Mutations in a nanobody against diphthamide biosynthesis protein 3

The target is diphthamide biosynthesis protein 3, and the binder is a nanobody; each chain is numbered sequentially from its first residue.

Target sequence: MSVFHDEIEIEDFEYDEDSETFYFPCPCGDRFAITKEDLENGEDVATCPSCSLIVKVIYDQVSKRIISVTGI

Starting nanobody, the first running best: DVQLVESGGGLVQAGGSLRLSCAASGFTDNKTPMYWGRQAPGKGREWVSGISSKGSLIAYASSVKGRFTISRDNAKNTLYLQMNNLKPEDTALYYCVKEELIRGEGSRGASYPEYWGQGTQVTVSS

The two are predicted to dock like this:
């Protein structure tokens, strides 16, 4: 059984260098967040700190290398 | 040119209903959520509700949950807010908001400048 949720490509996230976190707008008015470290560890779920909503992060191995050097 | 145009506001008695619309045009993709916000006279802006691009993720402010229903029609690029059981404290200028995805160069990622409609007035009399 598949869980249906929105899927967002990592290239569509905004990156914050100070927190090393990727953000995408959440319907609740906050942002979905996933850290660079989480992405490097293979996580593909961004969560919103203000609500229970989640989105799937779409990326491939090339994008994983880009994620590792984001900010350069 | 990006544009958001709200309509459907008006004067209504307490307990009544209104349906707001927000027509969006000029946006090049439909990946970001849309929102309703409101601003009562002399008050700060208040987020009211948001809906994801596919309509599958929805959130409401606690003050309107159970009374307001957000929806969107992507074929028409239109956002809706069905407001039921209206109260005098719902009196406000209601506006829609959309961020537009702008991809950054190289490894920088995206940015999301916000666009705001001018708003439509809702006045609820007791």
């Amino acid at each position: 059984m598949s869980v249906f949720h929105d899927e967002i490509e990592i290239e569509d996230f905004e990156y914050d260098e100070d927190s090393e976190t990727f953000y995408f707008p959440c319907p609740c008015g906050d942002r979905f967040a996933i850290t660079k470290e989480d992405l490097e560890n293979g996580e593909d779920v961004a969560t919103c700190p203000s609500c229970s909503l989640i989105v799937k992060v779409i990326y491939d191995q090339v994008s994983k290398r880009i994620i590792s050097v984001t900010g350069i | 040119d990006v544009q958001l145009v709200e309509s459907g506001g008006g004067l209504v008695q307490a307990g009544g209903s209104l349906r707001l619309s927000c027509a969006a045009s000029g946006f090049t993709d439909n990946k970001t959520p849309m929102y309703w916000g409101r601003q009562a006279p002399g008050k700060g802006r208040e987020w009211v509700s948001g809906i994801s691009s596919k309509g599958s993720l929805i959130a409401y402010a606690s003050s309107v949950k159970g009374r307001f229903t957000i929806s969107r029609d992507n074929a028409k690029n239109t956002l809706y807010l069905q407001m039921n059981n209206l109260k005098p404290e719902d009196t406000a200028l209601y506006y829609c908001v959309k961020e537009e995805l702008i991809r950054g160069e190289g490894s920088r990622g995206a940015s999301y400048p916000e666009y705001w409609g001018q708003g439509t007035q809702v006045t609820v009399s007791s």

The structures below, and every verdict on whether a mutation strengthens, weakens or preserves binding, are computed, not measured.

1. The mutant with S to G at position 56 (CDR2) and G to Y at position 109 (CDR3) should, by prediction, bind the target less avidly than the running best, so the start is kept. In the start, the binder's S56 packs against the target's F4 and hydrogen-bonds to its D6, while G109 only grazes F13. Glycine has no side chain to replace the serine's contacts, which may be part of the cost. The mutant's own placement is too uncertain to read new contacts from.

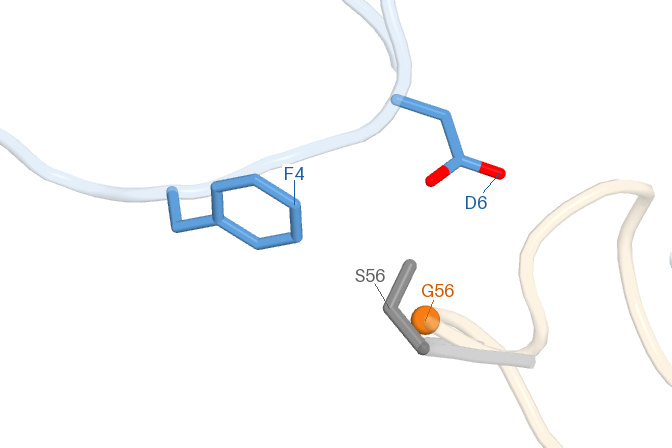
S to G at position 56, modelled on the earlier design's pose, with the old side chain gray, the new one orange and target residues F4 and D6 blue. In every panel, a dashed line is a polar contact in that particular model; the discussion ignores those that don't recur across predictions.

2. Variant P to I at position 33 (CDR1) with K to N at position 54 (CDR2) is annotated, by computation, as affinity-lowering, and it is set aside. The binder's P33 packs on the target's P25 and P27; K54 makes only slight contact with D6. Isoleucine is also hydrophobic, and the model settles on no clear pose for the mutant, so the contacts do not explain the loss.

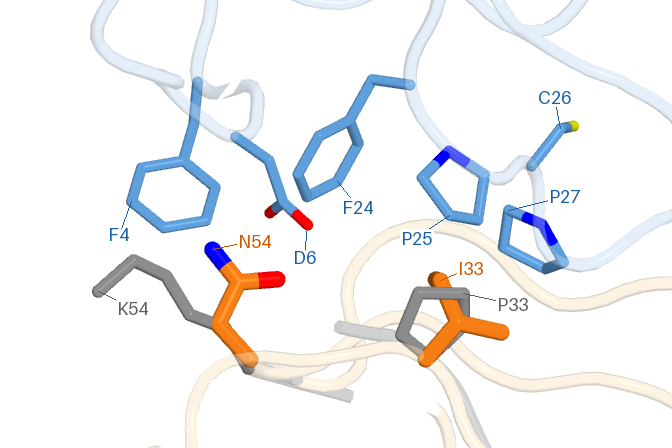
P to I at position 33 and K to N at position 54, modelled on the earlier pose near target residues D6, P25 and P27.

3. Shown here is the binder carrying Y to H at position 35 (CDR1), R to G at position 108 and Y to L at position 112 (both CDR3), which is predicted to underperform the running best in binding the target. Three contacts are at stake: Y35 hydrogen-bonds to the backbone of the target's C26 and packs on P27, R108 forms a salt bridge with E17, and Y112 hydrogen-bonds to the backbone of D12 while packing on E14, F24 and P25. Glycine cannot keep a salt bridge, nor leucine a side-chain hydrogen bond, a likely reason for the loss. Which mutation matters most cannot be told, and the start remains the running best.

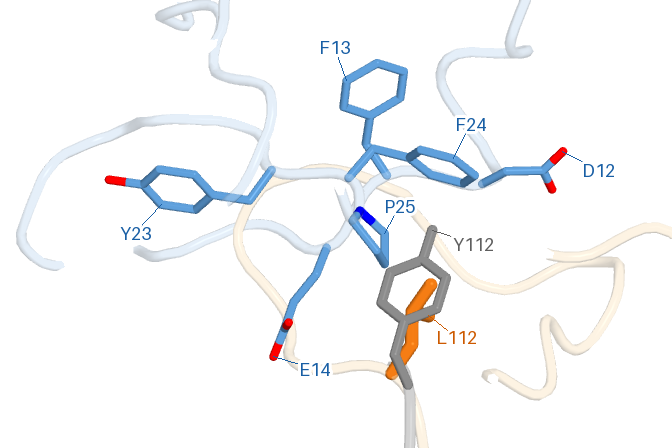
Y to L at position 112, modelled on the earlier pose, with target residues D12, E14, F24 and P25.

4. The mutant with G to Q at position 50 (CDR2) and G to L at position 109 (CDR3) should bind the target less avidly than the running best, the prediction says, and it is not kept. Both glycines sit lightly against the target, G50 near P27 and G109 near F13. Glutamine is much larger than glycine, so crowding at position 50 is one possible cause, though no dependable pose shows it.

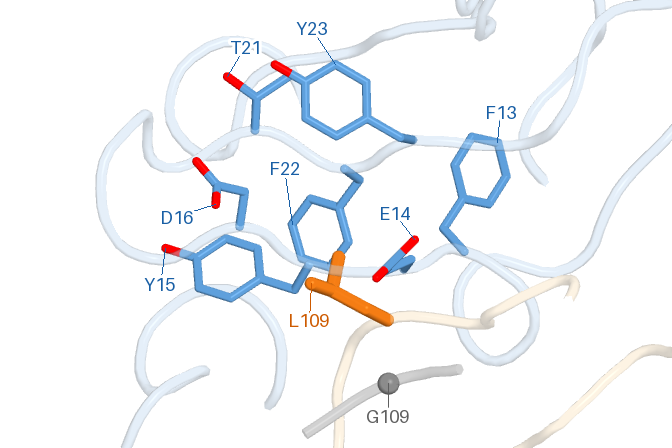
G to L at position 109, modelled on the earlier pose, with target residues F13, Y15 and F22.

5. Variant S to G at position 56, G to Y at position 109 and P to K at position 113 (CDR3) is annotated, by computation, as affinity-enhancing, and all three mutations are carried forward. The first two are the pair from trial 1, now joined by a third. Y109 packs on the target's I10, E11, Y15 and F22, where an aromatic side chain plausibly suits the largely hydrophobic surroundings. The backbone of A110 gains a hydrogen bond with the backbone of E11, while R108 loses its salt bridge with E17. G56 now only brushes H5, and K113 has no steady contact, so the contacts do not explain why the trio fares better than the pair.

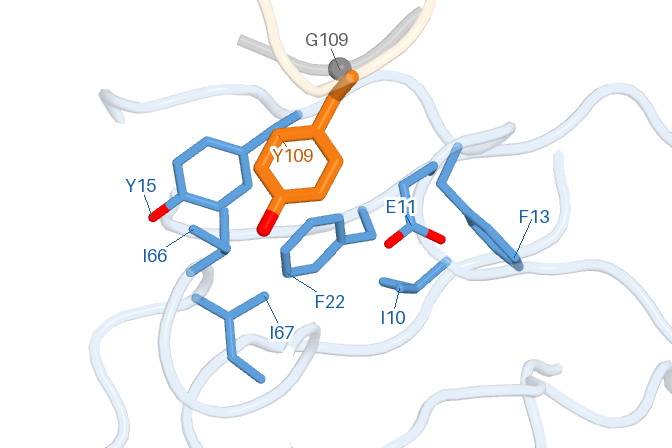
G to Y at position 109, with target residues I10, E11, Y15 and F22.

6. Shown here is the running best carrying Y to W at position 35 (CDR1) and S to N at position 52 (CDR2), which is predicted to underperform it by a wide margin in binding the target. Y35 hydrogen-bonds to the backbone of C26 and packs on C26 and P27; S52 lies lightly against D6 and P27. Tryptophan, like the histidine of trial 3, lacks tyrosine's hydroxyl, which may be what this spot needs. Both mutations are dropped.

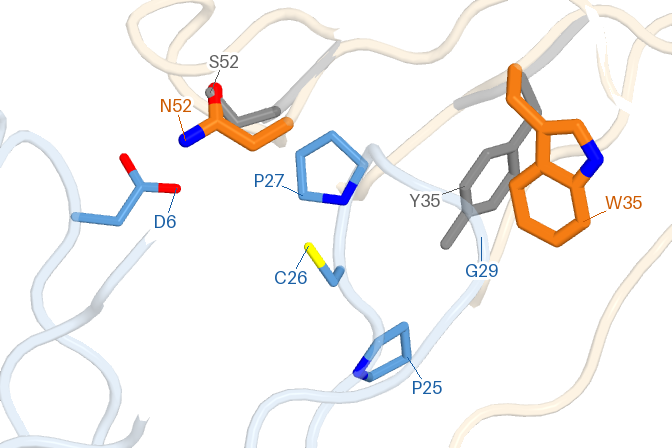
Y to W at position 35 and S to N at position 52, modelled on the earlier pose, with target residues D6, C26 and P27.

7. The mutant with G to Y at position 50, G to Y at position 56 (both CDR2) and E to L at position 99 (CDR3) should bind the target far less avidly than the running best, by prediction. Before the change, G50 and G56 lightly touch P27 and H5, and E99 packs on P25. Two bulky tyrosines in place of glycines may crowd the interface, but no reliable pose confirms this. The running best stands.

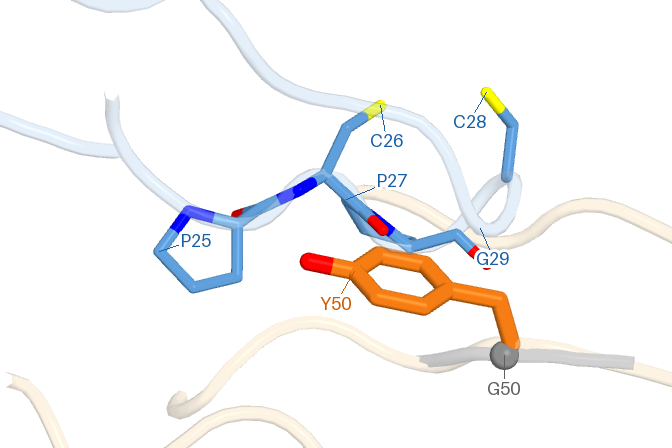
G to Y at position 50, modelled on the earlier pose, with target residues C26, P27 and C28.

8. Variant G to P at position 50, A to G at position 59 (both CDR2) and L to F at position 101 (CDR3) is annotated, by computation, as strongly affinity-lowering, and it is discarded. A59 packs on the target's C28 and L101 on D12. Glycine lacks the methyl group with which alanine can make such a contact, a possible contributor. The three effects cannot be separated.

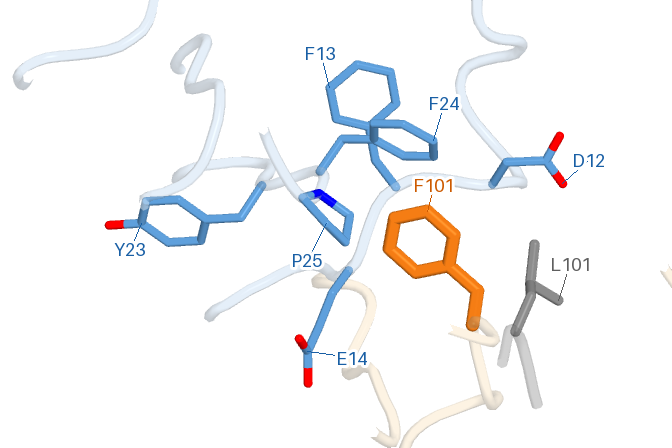
L to F at position 101, modelled on the earlier pose, with target residues D12, F24 and P25.

9. Shown here is the running best carrying L to M at position 57 (CDR2) and R to I at position 103 (CDR3), which is predicted to underperform it heavily in binding the target. L57 packs on H5, D6 and L53. R103 forms a salt bridge with D12, hydrogen-bonds to the backbone of E11 and packs on that residue. Isoleucine has no charge to offer these acids, a likely reason for the loss. Neither mutation is kept.

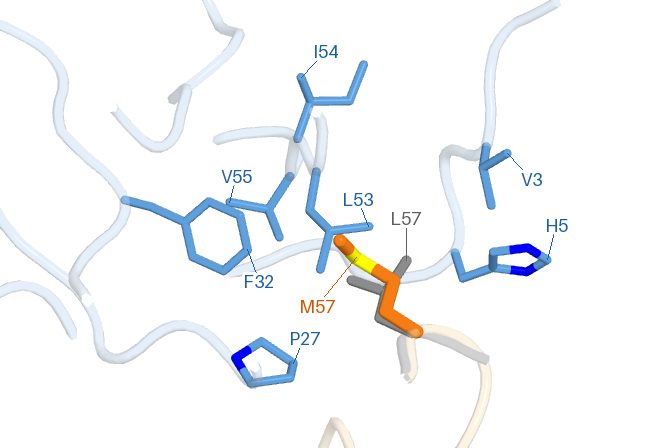
L to M at position 57, modelled on the earlier pose, with target residues H5 and L53.

10. The mutant with S to H at position 111 and Y to K at position 112 (both CDR3) should bind the target less avidly than the running best, according to the model. Position 111 only skims E14 before and after. Y112, however, gives up its hydrogen bond to the D12 backbone and its packing on E14, F24 and P25, and K112 merely approaches E14. Losing the aromatic ring probably matters more than gaining a positive charge. New packing by T32 and L101 on F24 and by L57 on F4 does not make up for it, and the running best is unchanged.

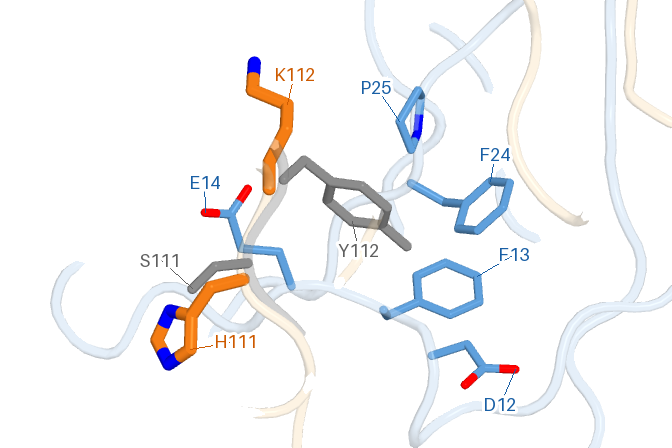
S to H at position 111 and Y to K at position 112, with target residues D12, E14, F24 and P25.

11. Variant G to M at position 50 (CDR2), Y to F at position 109 and Y to R at position 112 (both CDR3) is annotated, by computation, as severely affinity-lowering, and it goes no further. Y109 to F removes only a hydroxyl, whereas Y112 to R again removes the ring that packs on F24 and P25. That second loss is the more plausible culprit, but the trial does not isolate it.

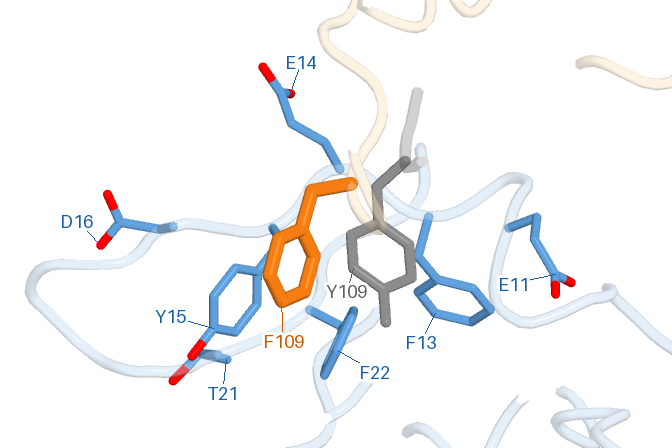
Y to F at position 109, modelled on the earlier pose, with target residues E11, Y15 and F22.

12. Shown here is the running best carrying L to F at position 101 and R to L at position 103 (both CDR3), which is predicted to underperform it by far in binding the target. As in trial 9, an uncharged side chain replaces R103, the salt-bridge partner of D12, and the missing charge is again a likely reason. L101, which packs on D12, changes too, so the blame may be shared. The running best is retained.

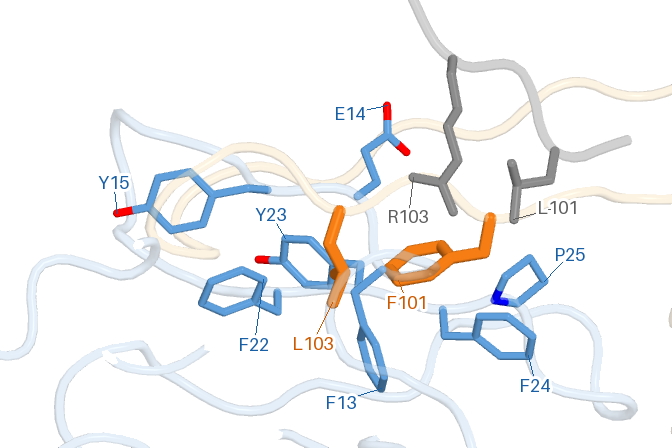
L to F at position 101 and R to L at position 103, modelled on the earlier pose, with target residues F13, F24 and P25.

13. The mutant with E to D at position 99 and E to Q at position 114 (both at the CDR3 end of the binder) should bind the target more avidly than the running best, by prediction, and both mutations are carried forward. D99 keeps the negative charge and still packs on P25. Position 114 has no steady contact with the target in either form, and Y35 loses its packing on C26. Nothing in these contacts accounts for the improvement.

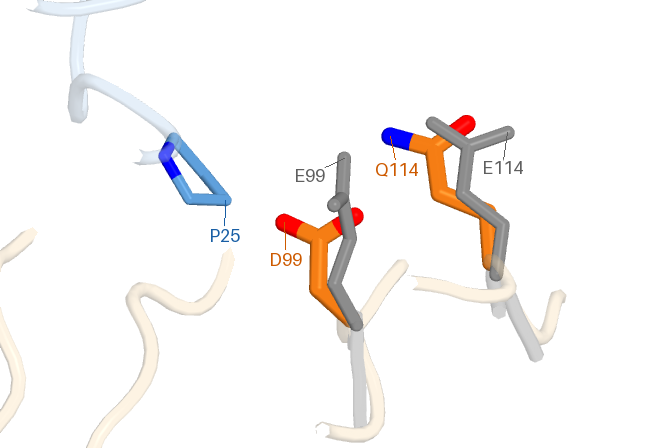
E to D at position 99 and E to Q at position 114, with target residue P25.

14. Variant G to N at position 50 (CDR2) and Y to D at position 112 (CDR3) is annotated, by computation, as markedly affinity-lowering, and it is rejected. Aspartate lacks the ring that Y112 packs on E14, F24 and P25, and it brings a negative charge close to the acidic D12 and E14, so repulsion may add to the loss. Position 50 also gains bulk, which leaves the shares unclear.

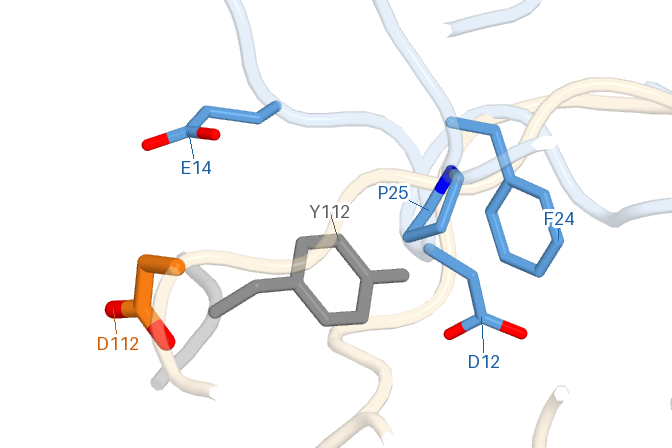
Y to D at position 112, modelled on the earlier pose, with target residues D12, E14, F24 and P25.

15. Shown here is the running best carrying T to V at position 32 (CDR1) and R to K at position 108 (CDR3), which is predicted to underperform it in binding the target. V32 now packs on F24, and P33 and Y35 both gain packing on C26. In the running best, though, R108 has a salt bridge with E11, a hydrogen bond to the backbone of S63 and packing on I66; K108 only nears E11 and T70. Lysine keeps the charge but has fewer hydrogen-bonding groups, which may explain the weaker hold. Both mutations are dropped.

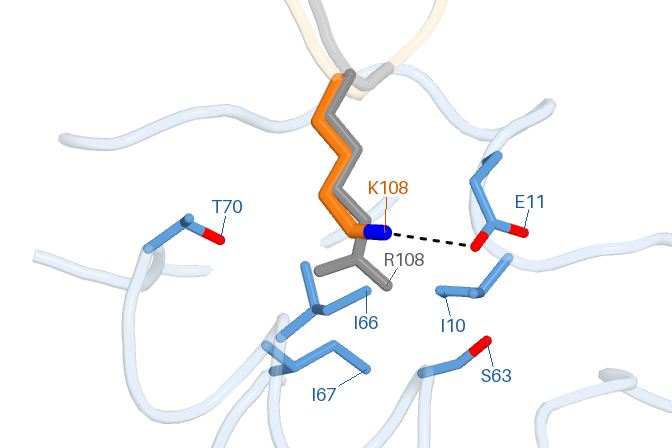
R to K at position 108, with target residues E11, S63, I66 and T70.

16. The mutant with G to K at position 56 (CDR2) and Y to N at position 109 (CDR3) should bind the target less avidly than the running best, the computation suggests. K56 packs on H5, a gain. N109 hydrogen-bonds to the backbone of I10 and F13 but keeps only the packing on Y15, losing that on I10, E11 and F22. Asparagine is smaller and not aromatic, so it probably fills this area less well. L101 also loses its contact with D12, and the running best stays.

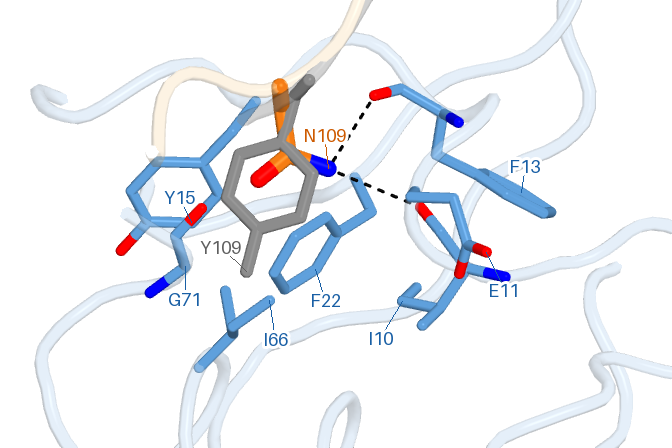
Y to N at position 109, with target residues I10, E11, F13, Y15 and F22.

17. Variant S to R at position 52 (CDR2) and L to V at position 101 (CDR3) is annotated, by computation, as affinity-enhancing, and it becomes the running best. S52 had a hydrogen bond to D6; R52 has a salt bridge with D6 and packs on D6 and I8. Opposite charges make this a plausible source of the gain. V101 loses the packing on D12, T32 gains packing on F24 and P25, and P33 gains C26, while D99 loses P25 and Y112 loses F24. The two mutations were not tested apart.

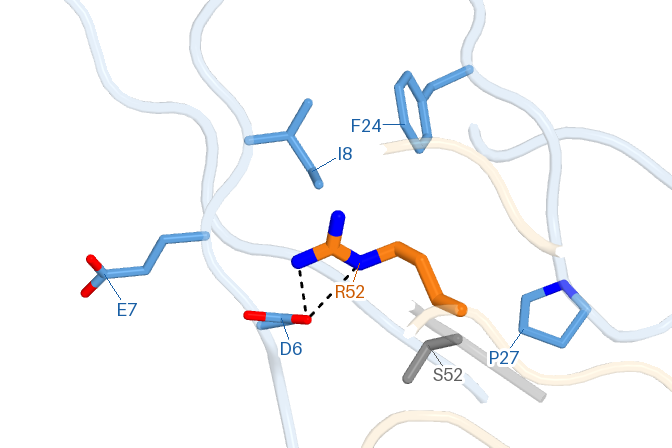
S to R at position 52, with target residues D6 and I8.

The overall best is this last mutant, predicted to bind far better than the start, though its modelled interface is only moderately certain. It carries S52R, S56G, E99D, L101V, G109Y, P113K and E114Q.

Final nanobody: DVQLVESGGGLVQAGGSLRLSCAASGFTDNKTPMYWGRQAPGKGREWVSGIRSKGGLIAYASSVKGRFTISRDNAKNTLYLQMNNLKPEDTALYYCVKDEVIRGEGSRYASYKQYWGQGTQVTVSS

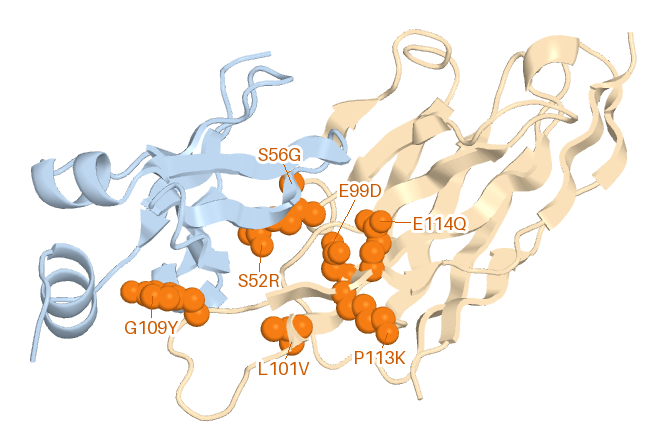
The whole final complex, with the target pale blue, the binder pale orange and the side chains that differ from the start shown as orange spheres.

What this target wants from a binder, as far as the predictions go, is positive charge facing its acids and aromatic or hydrophobic side chains on its greasy surfaces. They favor arginine at binder position 103, facing E11 and D12; both uncharged replacements fared far worse, though always alongside another mutation. Arginine at 52, facing D6, looks helpful with the same caution. K31 also pairs with D12 and was never varied.

Tyrosine is favored at 35, against C26 and P27, and at 112, against the D12 backbone and P25. Every replacement tried at either position lowered predicted binding, always in company. Tyrosine also appears to suit 109, among I10, E11, Y15 and F22, although it first arrived in a losing pair. P33, L57 and A59 supply smaller hydrophobic contacts that are best left alone.

The predictions advise against acidic side chains near D12 and E14, and against anything larger than glycine at 50, where all five substitutions came in losing mutants. Positions 113 and 114 changed in winning mutants without touching the target, so their role remains unexplained.